# Nanobody Replacements Against a DUF559 Domain-Containing Protein

The target is a DUF559 domain-containing protein from Pseudomonadota.

Target sequence: MFTPFHPDMKLKAKSLRKNMTEPEKKLWFGYLRYAKAKFLRQKPIESYIVDFYCSSKKLVIELDGDSHFLTQEAINKDLKRDKILQEKYEIKVLRFLNSEVVSNFDGVCEEIERWIK

Starting nanobody, numbered sequentially along the chain: EVQLVESGGGLVQPGGSLRLSCAASGRFDDANLIGWFRQAPGQEREFVALISSELRSTDYSDSAKGRFTISRDNAKNTVYLQMNSLKPEDTGVYFCAAFTIRLNLKPYWGQGTQVTVSS

The predicted pose of the binder on its target:
């Protein structure tokens, strides 16, 4: 499925791939790069950059681990993005906390495996 | 669907304390976030406190730090907000909010409980 994006997002995505967080590195190098389905890192879609994307399964994986959910504005922004991805592109967003990746890595991988098998 | 029922609001004197409870029905996965927001008359709903079920980590607004404590009883699927040293500016409707985040972020809001701090 074609997922267009603004050209400026390409440069931003490249920078983000060079500056991955420690939980993102753990998930990518410890599981996603070896998963049965192919994932891309920091994939731009429209005006958004998603952490990990599998086009064959129409699946986004997002890691959140900061105070991002602590304001109504941040919650509303995530709701809007997830709604656009789902309604326009039929993309499902599977979200984990950074702490889950750190403290229950095997459980995170098992959950992702259920969606890509 | 998730239903949230707040209780524990009421009228209290400045300097007093209240303990709010939020009982949740339905199941949350381990990634659920639960918190409290409040709304004074004529103002926007504002963040007060948040707790993650997975991390047992907590966060507070600047106005709540040092006075309010959020806690969770996972066995009862209930979240508490202990409010100490209450001030008149804490007056408002306190809403419990839960966020299921595993598959597409989805918020759930309670009906609210009134807290009035007045002499």
């Amino acid at each position: 499925m074609f997922t267009p994006f603004h050209p400026d997002m390409k440069l931003k995505a490249k920078s983000l791939r060079k500056n991955m967080t420690e939980p993102e590195k753990k998930l990518w190098f410890g599981y996603l790069r070896y998963a049965k389905a192919k994932f891309l890192r920091q994939k731009p879609i429209e005006s958004y950059i998603v952490d990990f994307y599998c086009s064959s399964k129409k699946l986004v994986i997002e890691l959140d681990g900061d105070s991002h959910f602590l304001t109504q504005e941040a919650i509303n922004k995530d709701l809007k993005r997830d709604k656009i991805l789902q309604e326009k592109y039929e993309i499902k967003v599977l979200r984990f906390l950074n702490s889950e990746v750190v403290s229950n890595f095997d459980g995170v991988c098992e959950e992702i495996e259920r969606w890509i098998k | 669907e998730v239903q949230l029922v707040e209780s524990g609001g009421g009228l209290v004197q400045p300097g007093g304390s209240l303990r709010l409870s939020c009982a949740a029905s339905g199941r949350f996965d381990d990634a659920n976030l639960i918190g409290w927001f409040r709304q004074a008359p004529g103002q926007e709903r504002e963040f007060v406190a948040l707790i993650s079920s997975e991390l047992r980590s907590t966060d507070y607004s600047d106005s709540a730090k040092g006075r309010f404590t959020i806690s969770r009883d996972n066995a009862k699927n209930t979240v508490y907000l202990q409010m100490n040293s209450l001030k008149p500016e804490d007056t408002g409707v306190y809403f419990c909010a839960a966020f299921t985040i595993r598959l597409n972020l989805k918020p759930y809001w309670g009906q609210g409980t009134q807290v009035t701090v007045s002499s």

All structures and effects described here are computed predictions rather than measurements.

## 1. L103→D

The predicted effect of L103→D in the binder's CDR3 is a reduction in binding. Leucine rests against target K92 and W115, whereas the aspartate variant has no reliable pose. A negative charge may be poorly tolerated beside the tryptophan ring. The starting design remains the template.

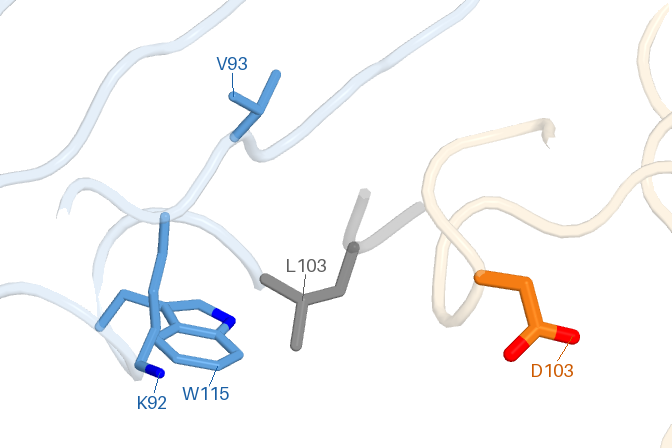
L103→D is laid onto the earlier pose near target K92, V93 and W115, with the old side chain gray, the new one orange and target residues blue. Dashes in these pictures mark polar contacts in a single prediction; a bond that most other predictions lack is treated as absent in the text.

## 2. D59→E, R102→K and L105→N

If D59→E, R102→K and L105→N are applied, predicted binding goes down. In the template, CDR2 residue D59 only grazes the target, R102 forms a salt bridge with target E100, and L105 lies against target F69, D78 and L79. The variant cannot be placed confidently, so the cause is unresolved, and it is dropped.

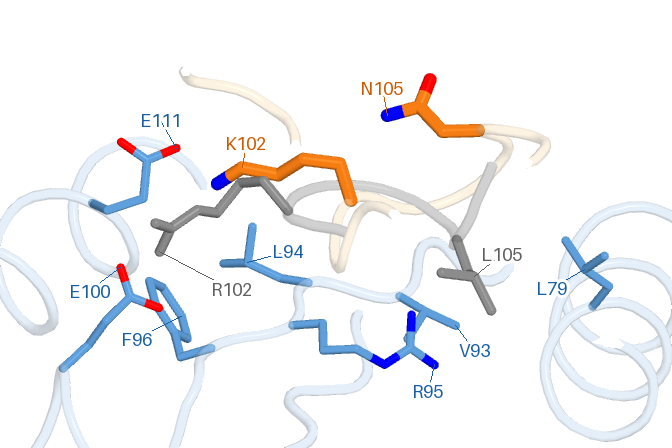
L105→N and R102→K are laid onto the earlier pose near target L79, L94, R95 and E100.

## 3. F99→I and P107→R

The CDR3 pair F99→I and P107→R improves predicted binding. Binder position 99 shifts from target I75 to F69. Where proline touched target L79, the long arginine donates hydrogen bonds to target Q72 and the L70 backbone. These gains may outweigh the lost backbone hydrogen bonds from binder N104 to target V93 and binder L105 to target D82. Both replacements enter the template.

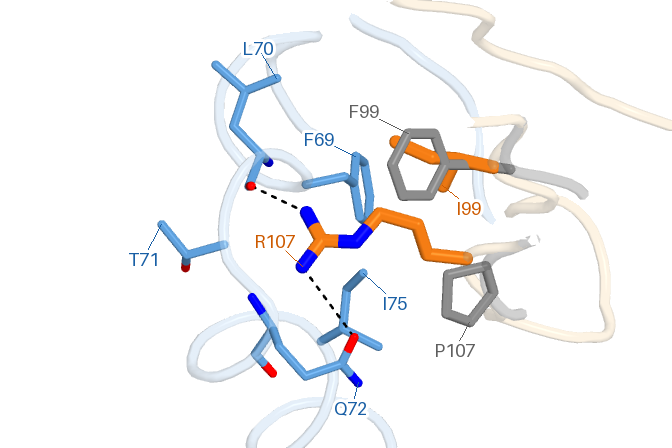
P107→R and F99→I appear with target F69, L70, Q72 and I75, the old binder laid onto the new pose.

## 4. L105→P

L105→P pushes predicted binding upward. Proline keeps leucine's contacts with target F69 and I75 but trades D78 and L79 for R95, while binder E54 gains a hydrogen bond to target N104. The compact ring plausibly stiffens CDR3 while still covering nonpolar surface. The replacement is retained.

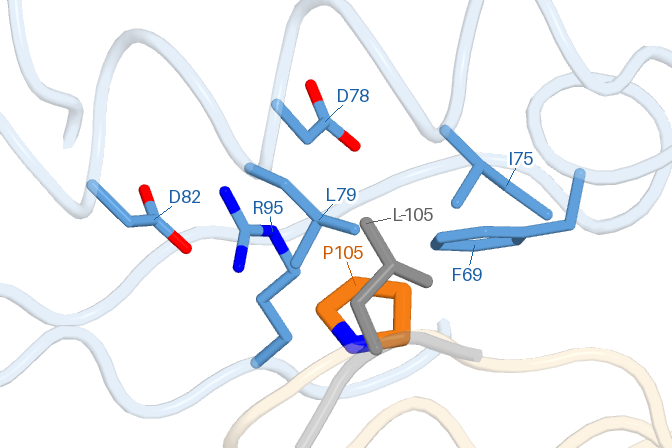
L105→P is shown with target F69, I75, L79 and R95.

## 5. R102→N and R107→Y

The effect of R102→N with R107→Y, judged against the template, is a large reduction in predicted binding. Binder R102 lies along the target's L94–F96 strand, and R107 hydrogen-bonds to target L70 and Q72. No dependable pose emerges without them, and their contributions cannot be separated. Both arginines stay.

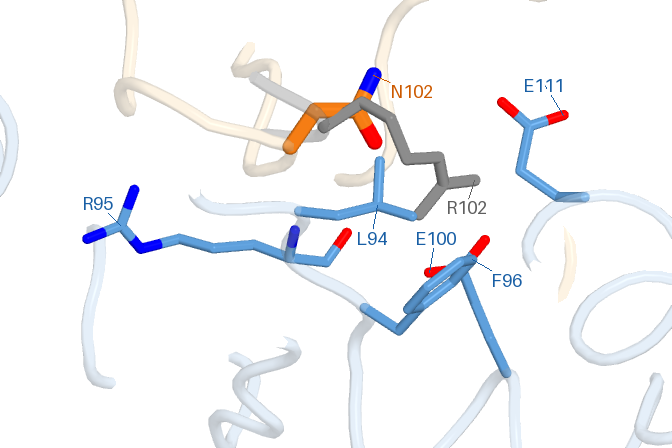
R102→N is laid onto the earlier pose beside target L94, R95, F96 and E100.

## 6. L33→V, L55→A and S57→V

If the binder takes L33→V in CDR1 with L55→A and S57→V in CDR2, binding is expected to fall. The shorter V33 keeps target L97 but no longer reaches D66 or F69. Alanine loses leucine's contacts with target S99 and S103, and V57 lacks the hydroxyl that bonded to target D66. This thinner coverage probably explains the decline. The template is unchanged.

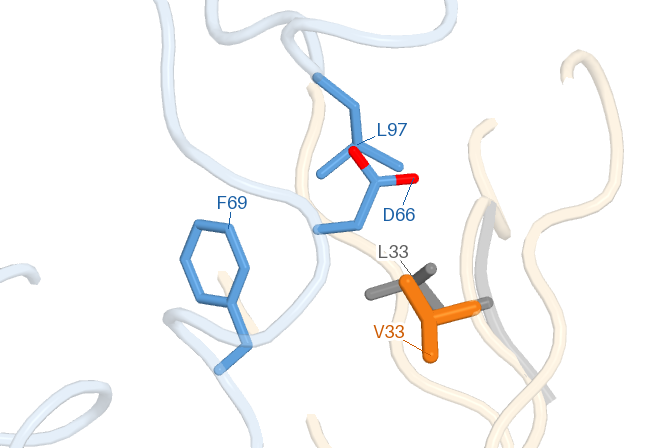
L33→V is shown with target D66, F69 and L97.

## 7. L55→T, S57→E and I101→Q

Consider L55→T, S57→E and I101→Q, which together sharply worsen predicted binding. The variant has no trustworthy pose. On the template's geometry, glutamate would put a like charge beside target D66, and glutamine would put an amide where isoleucine covers target F69, F96 and L97. Either could be costly, as could shortening L55. All are discarded.

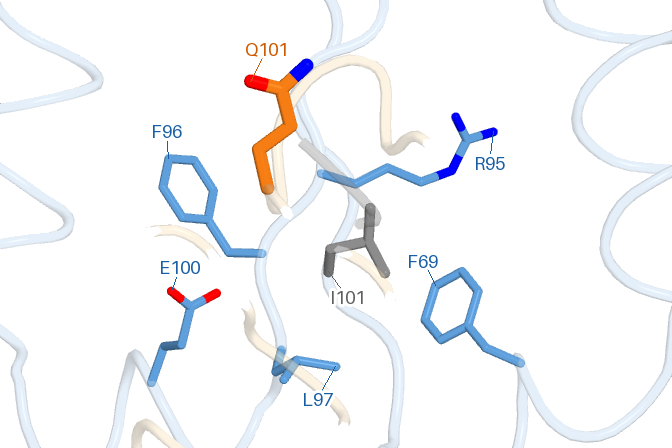
I101→Q is laid onto the earlier pose among target F69, R95, F96 and L97.

## 8. N32→T, S52→V and I101→V

Together, N32→T, S52→V and I101→V move predicted binding upward. Threonine keeps CDR1's contact with target L97, and V52 now meets that leucine, where serine only skimmed target D66 and S99. V101 gives up target F96 but holds F69, R95 and L97. Added nonpolar packing around L97 may account for the gain, despite the loss of binder E54's hydrogen bond. All are carried forward.

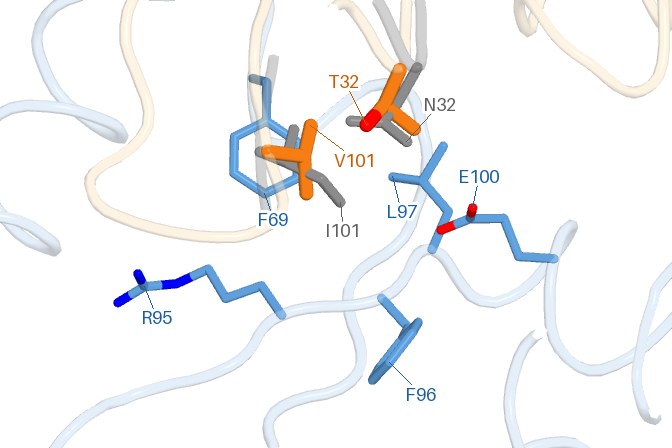
I101→V and N32→T are shown with target F69, R95, F96 and L97.

## 9. S53→W, L55→V and S57→N

The predicted effect of S53→W, L55→V and S57→N in CDR2 is an improvement. Binder position 53 has no lasting target contact before or after. Valine keeps target S99 and S103 but leaves E100, which borders binder E54. Serine 57 had lost its hold in this template, whereas asparagine hydrogen-bonds to target D66 and rests on S99. That bond is a plausible contributor, though it is not tested alone. This variant becomes the template.

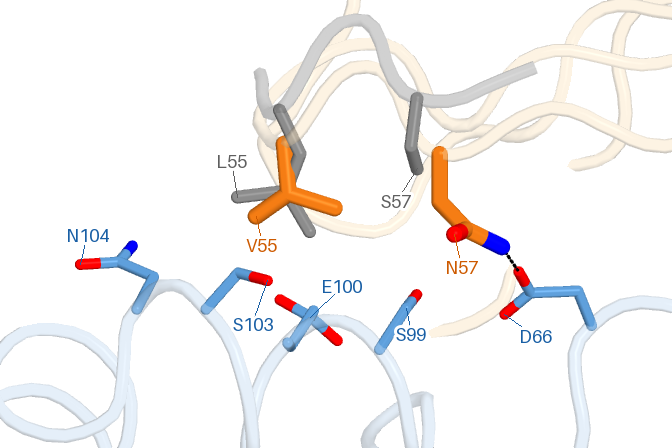
L55→V and S57→N are shown with target D66, S99, E100 and S103.

## 10. D29→S, A31→I and N104→G

If D29→S, A31→I and N104→G are applied, predicted binding stays about flat. These binder positions make marginal target contact at most, in either form. Elsewhere, binder L33 loses its packing while R102 gains a salt bridge to target E111, changes that may offset each other. The replacements are not kept.

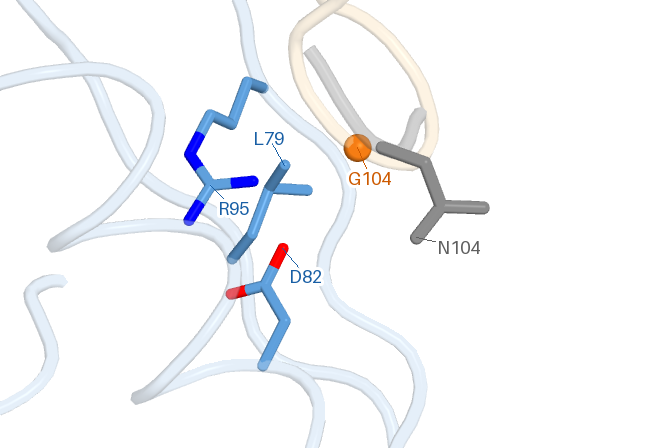
N104→G is shown near target L79, D82 and R95.

## 11. L33→F, R102→K and L103→F

Consider L33→F, R102→K and L103→F, which greatly weaken predicted binding. F33 exchanges target D66 for L70, and F103 adds target V93. Lysine preserves the backbone pairing with target R95 but loses the additional hydrogen bond there, the F96 packing and the E100 salt bridge. Poorer strand coverage or crowding by the new rings could be responsible. The template stands.

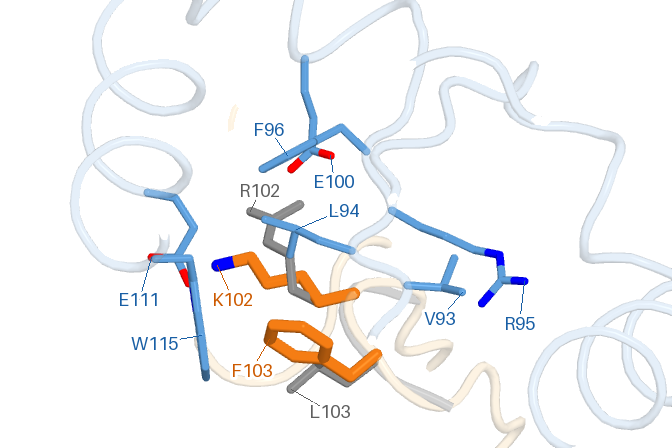
R102→K and L103→F are shown with target L94, F96, E100 and W115.

## 12. L103→Q

L103→Q leaves predicted binding essentially where it is. Glutamine releases target L94 but stays against W115. Given the aspartate result on the starting design, this site appears to accept a neutral polar side chain more readily than a short acidic one. The template keeps leucine.

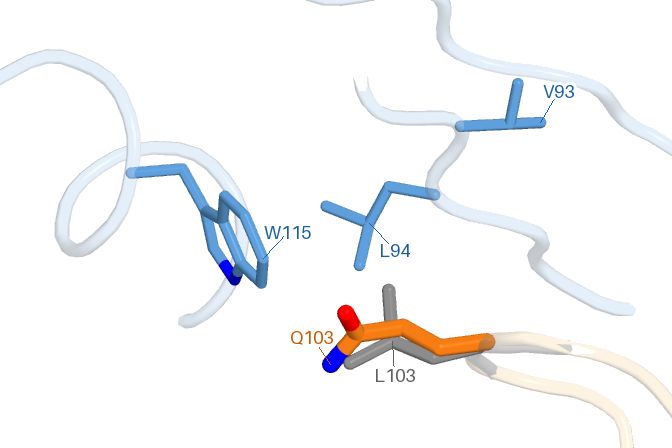
L103→Q is shown with target V93, L94 and W115.

## 13. V55→I and N57→Y

The effect of V55→I with N57→Y is a predicted reduction in binding. Isoleucine keeps target S99 but loses S103. Tyrosine lies against target D66 and S99 without asparagine's hydrogen bond, and binder V52 loses its D66 contact. The larger side chains seem to fit this polar patch less well, and neither is adopted.

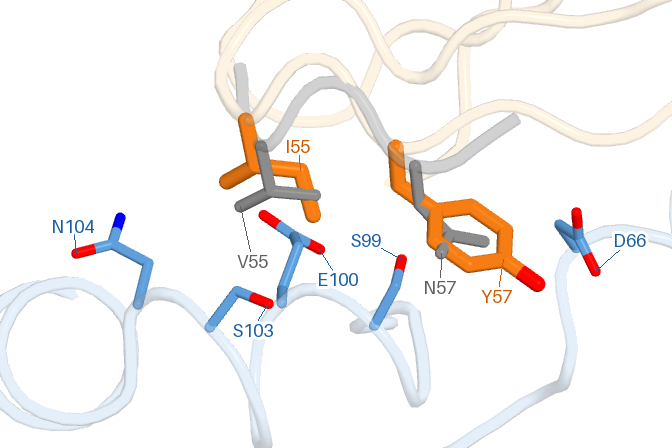
V55→I and N57→Y are shown with target D66, S99 and S103.

## 14. V52→I, V55→I and N57→Q

If V52→I, V55→I and N57→Q each lengthen a CDR2 side chain, modelled binding goes down. I52 retains valine's contacts, but I55 again loses target S103. Glutamine offers the same amide as asparagine yet only brushes target D66, suggesting that length matters for this hydrogen bond. The shorter residues stay.

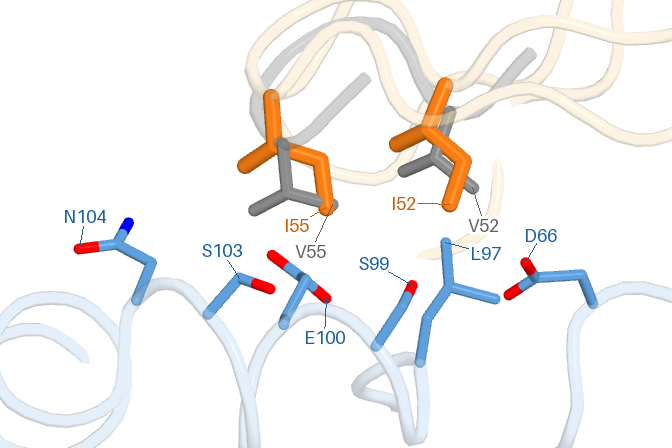
V55→I and V52→I are shown with target D66, L97, S99 and S103.

## 15. A31→I, V55→D and V101→I

Consider A31→I, V55→D and V101→I, which lower predicted binding substantially. I31 makes no stable contact, and I101 adds target R95 and F96. D55 keeps only target S103, and both it and binder N57 lose target S99. Since the other replacements occur in better-performing designs, suspicion falls on aspartate, which brings negative charge near target E100. The variant is set aside.

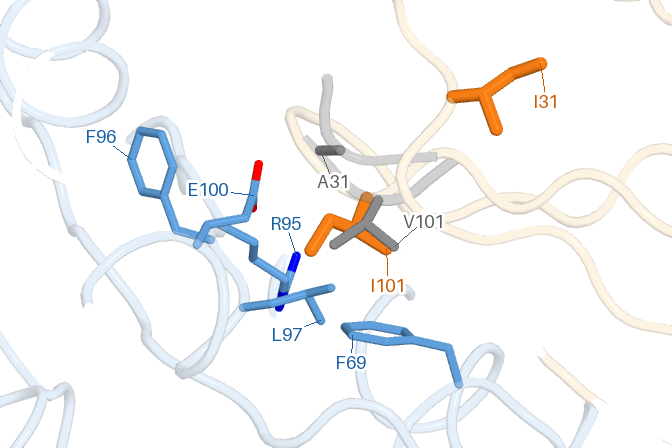
V101→I and A31→I are shown with target F69, R95, F96 and L97.

## 16. L103→W and R107→S

L103→W with R107→S pushes predicted binding downward. Tryptophan extends leucine's footprint to target L59, K92 and V93, with a backbone hydrogen bond to R95. Serine still bonds to target Q72 but loses the packing there and the bond to the L70 backbone. The broader footprint may fail to repay that loss, or may itself be a poor fit. Neither replacement is retained.

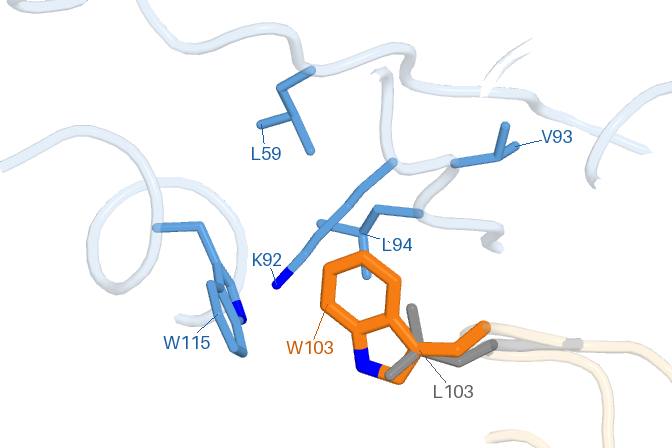
L103→W is shown with target L59, K92, V93, L94 and W115.

## 17. R102→L

The predicted effect of R102→L on binding is roughly neutral. Leucine forfeits the salt bridge to target E100 but keeps the L94 and F96 packing and the backbone pairing with R95, and also touches E111. Covering the strand therefore seems to matter more than carrying a charge. The template keeps arginine.

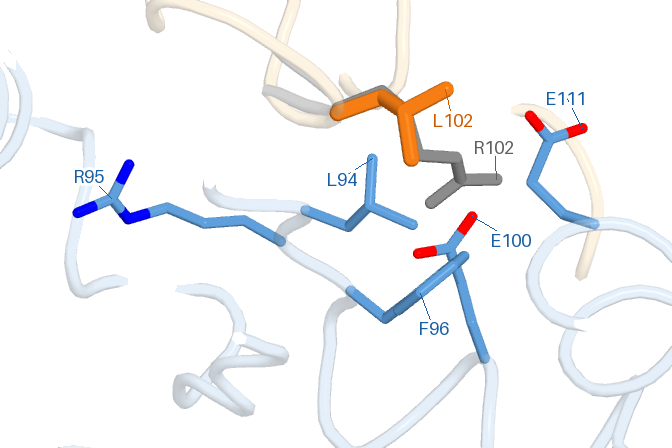
R102→L is shown with target L94, F96, E100 and E111.

## What the target favors

The best design is the template from trial 9, which carries N32→T, S52→V, S53→W, L55→V, S57→N, F99→I, I101→V, L105→P and P107→R. It has a confidently modelled interface and is predicted to bind far better than the starting nanobody.

Final sequence: EVQLVESGGGLVQPGGSLRLSCAASGRFDDATLIGWFRQAPGQEREFVALIVWEVRNTDYSDSAKGRFTISRDNAKNTVYLQMNSLKPEDTGVYFCAAITVRLNPKRYWGQGTQVTVSS

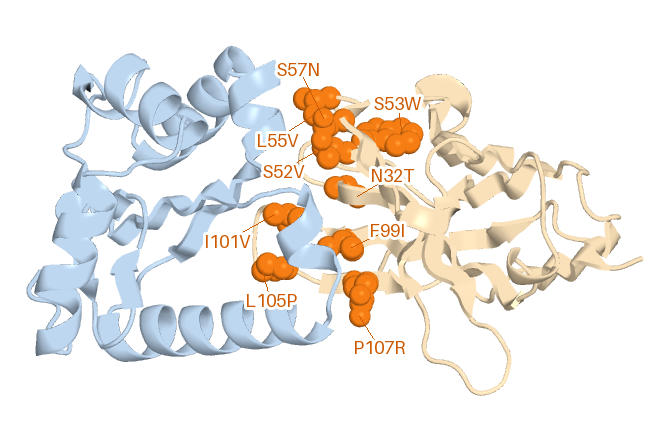
The final complex shows the target in pale blue and the binder in pale orange, with side chains that differ from the start as orange spheres.

The predictions favor modestly sized nonpolar side chains around target F69 and L97, supplied by binder L33, V52, I99, V101 and P105. Of these, only the proline's benefit is isolated. Along the target's L94–F96 strand, binder position 102 should pair its backbone with R95 and cover both flanking residues, as arginine and leucine do. Position 103 accepts leucine or glutamine against target W115.

At the polar edges, the favored binder residues are valine at 55 against target S99 and S103, asparagine at 57 bonding to target D66, and arginine at 107 reaching target L70 and Q72.

The predictions argue against aspartate at binder position 103. Less directly, because these replacements come in groups, they also disfavor acidic or larger residues than V55 and N57 at those positions, lysine or asparagine at 102, a polar residue at 101, and giving up L33 or R107.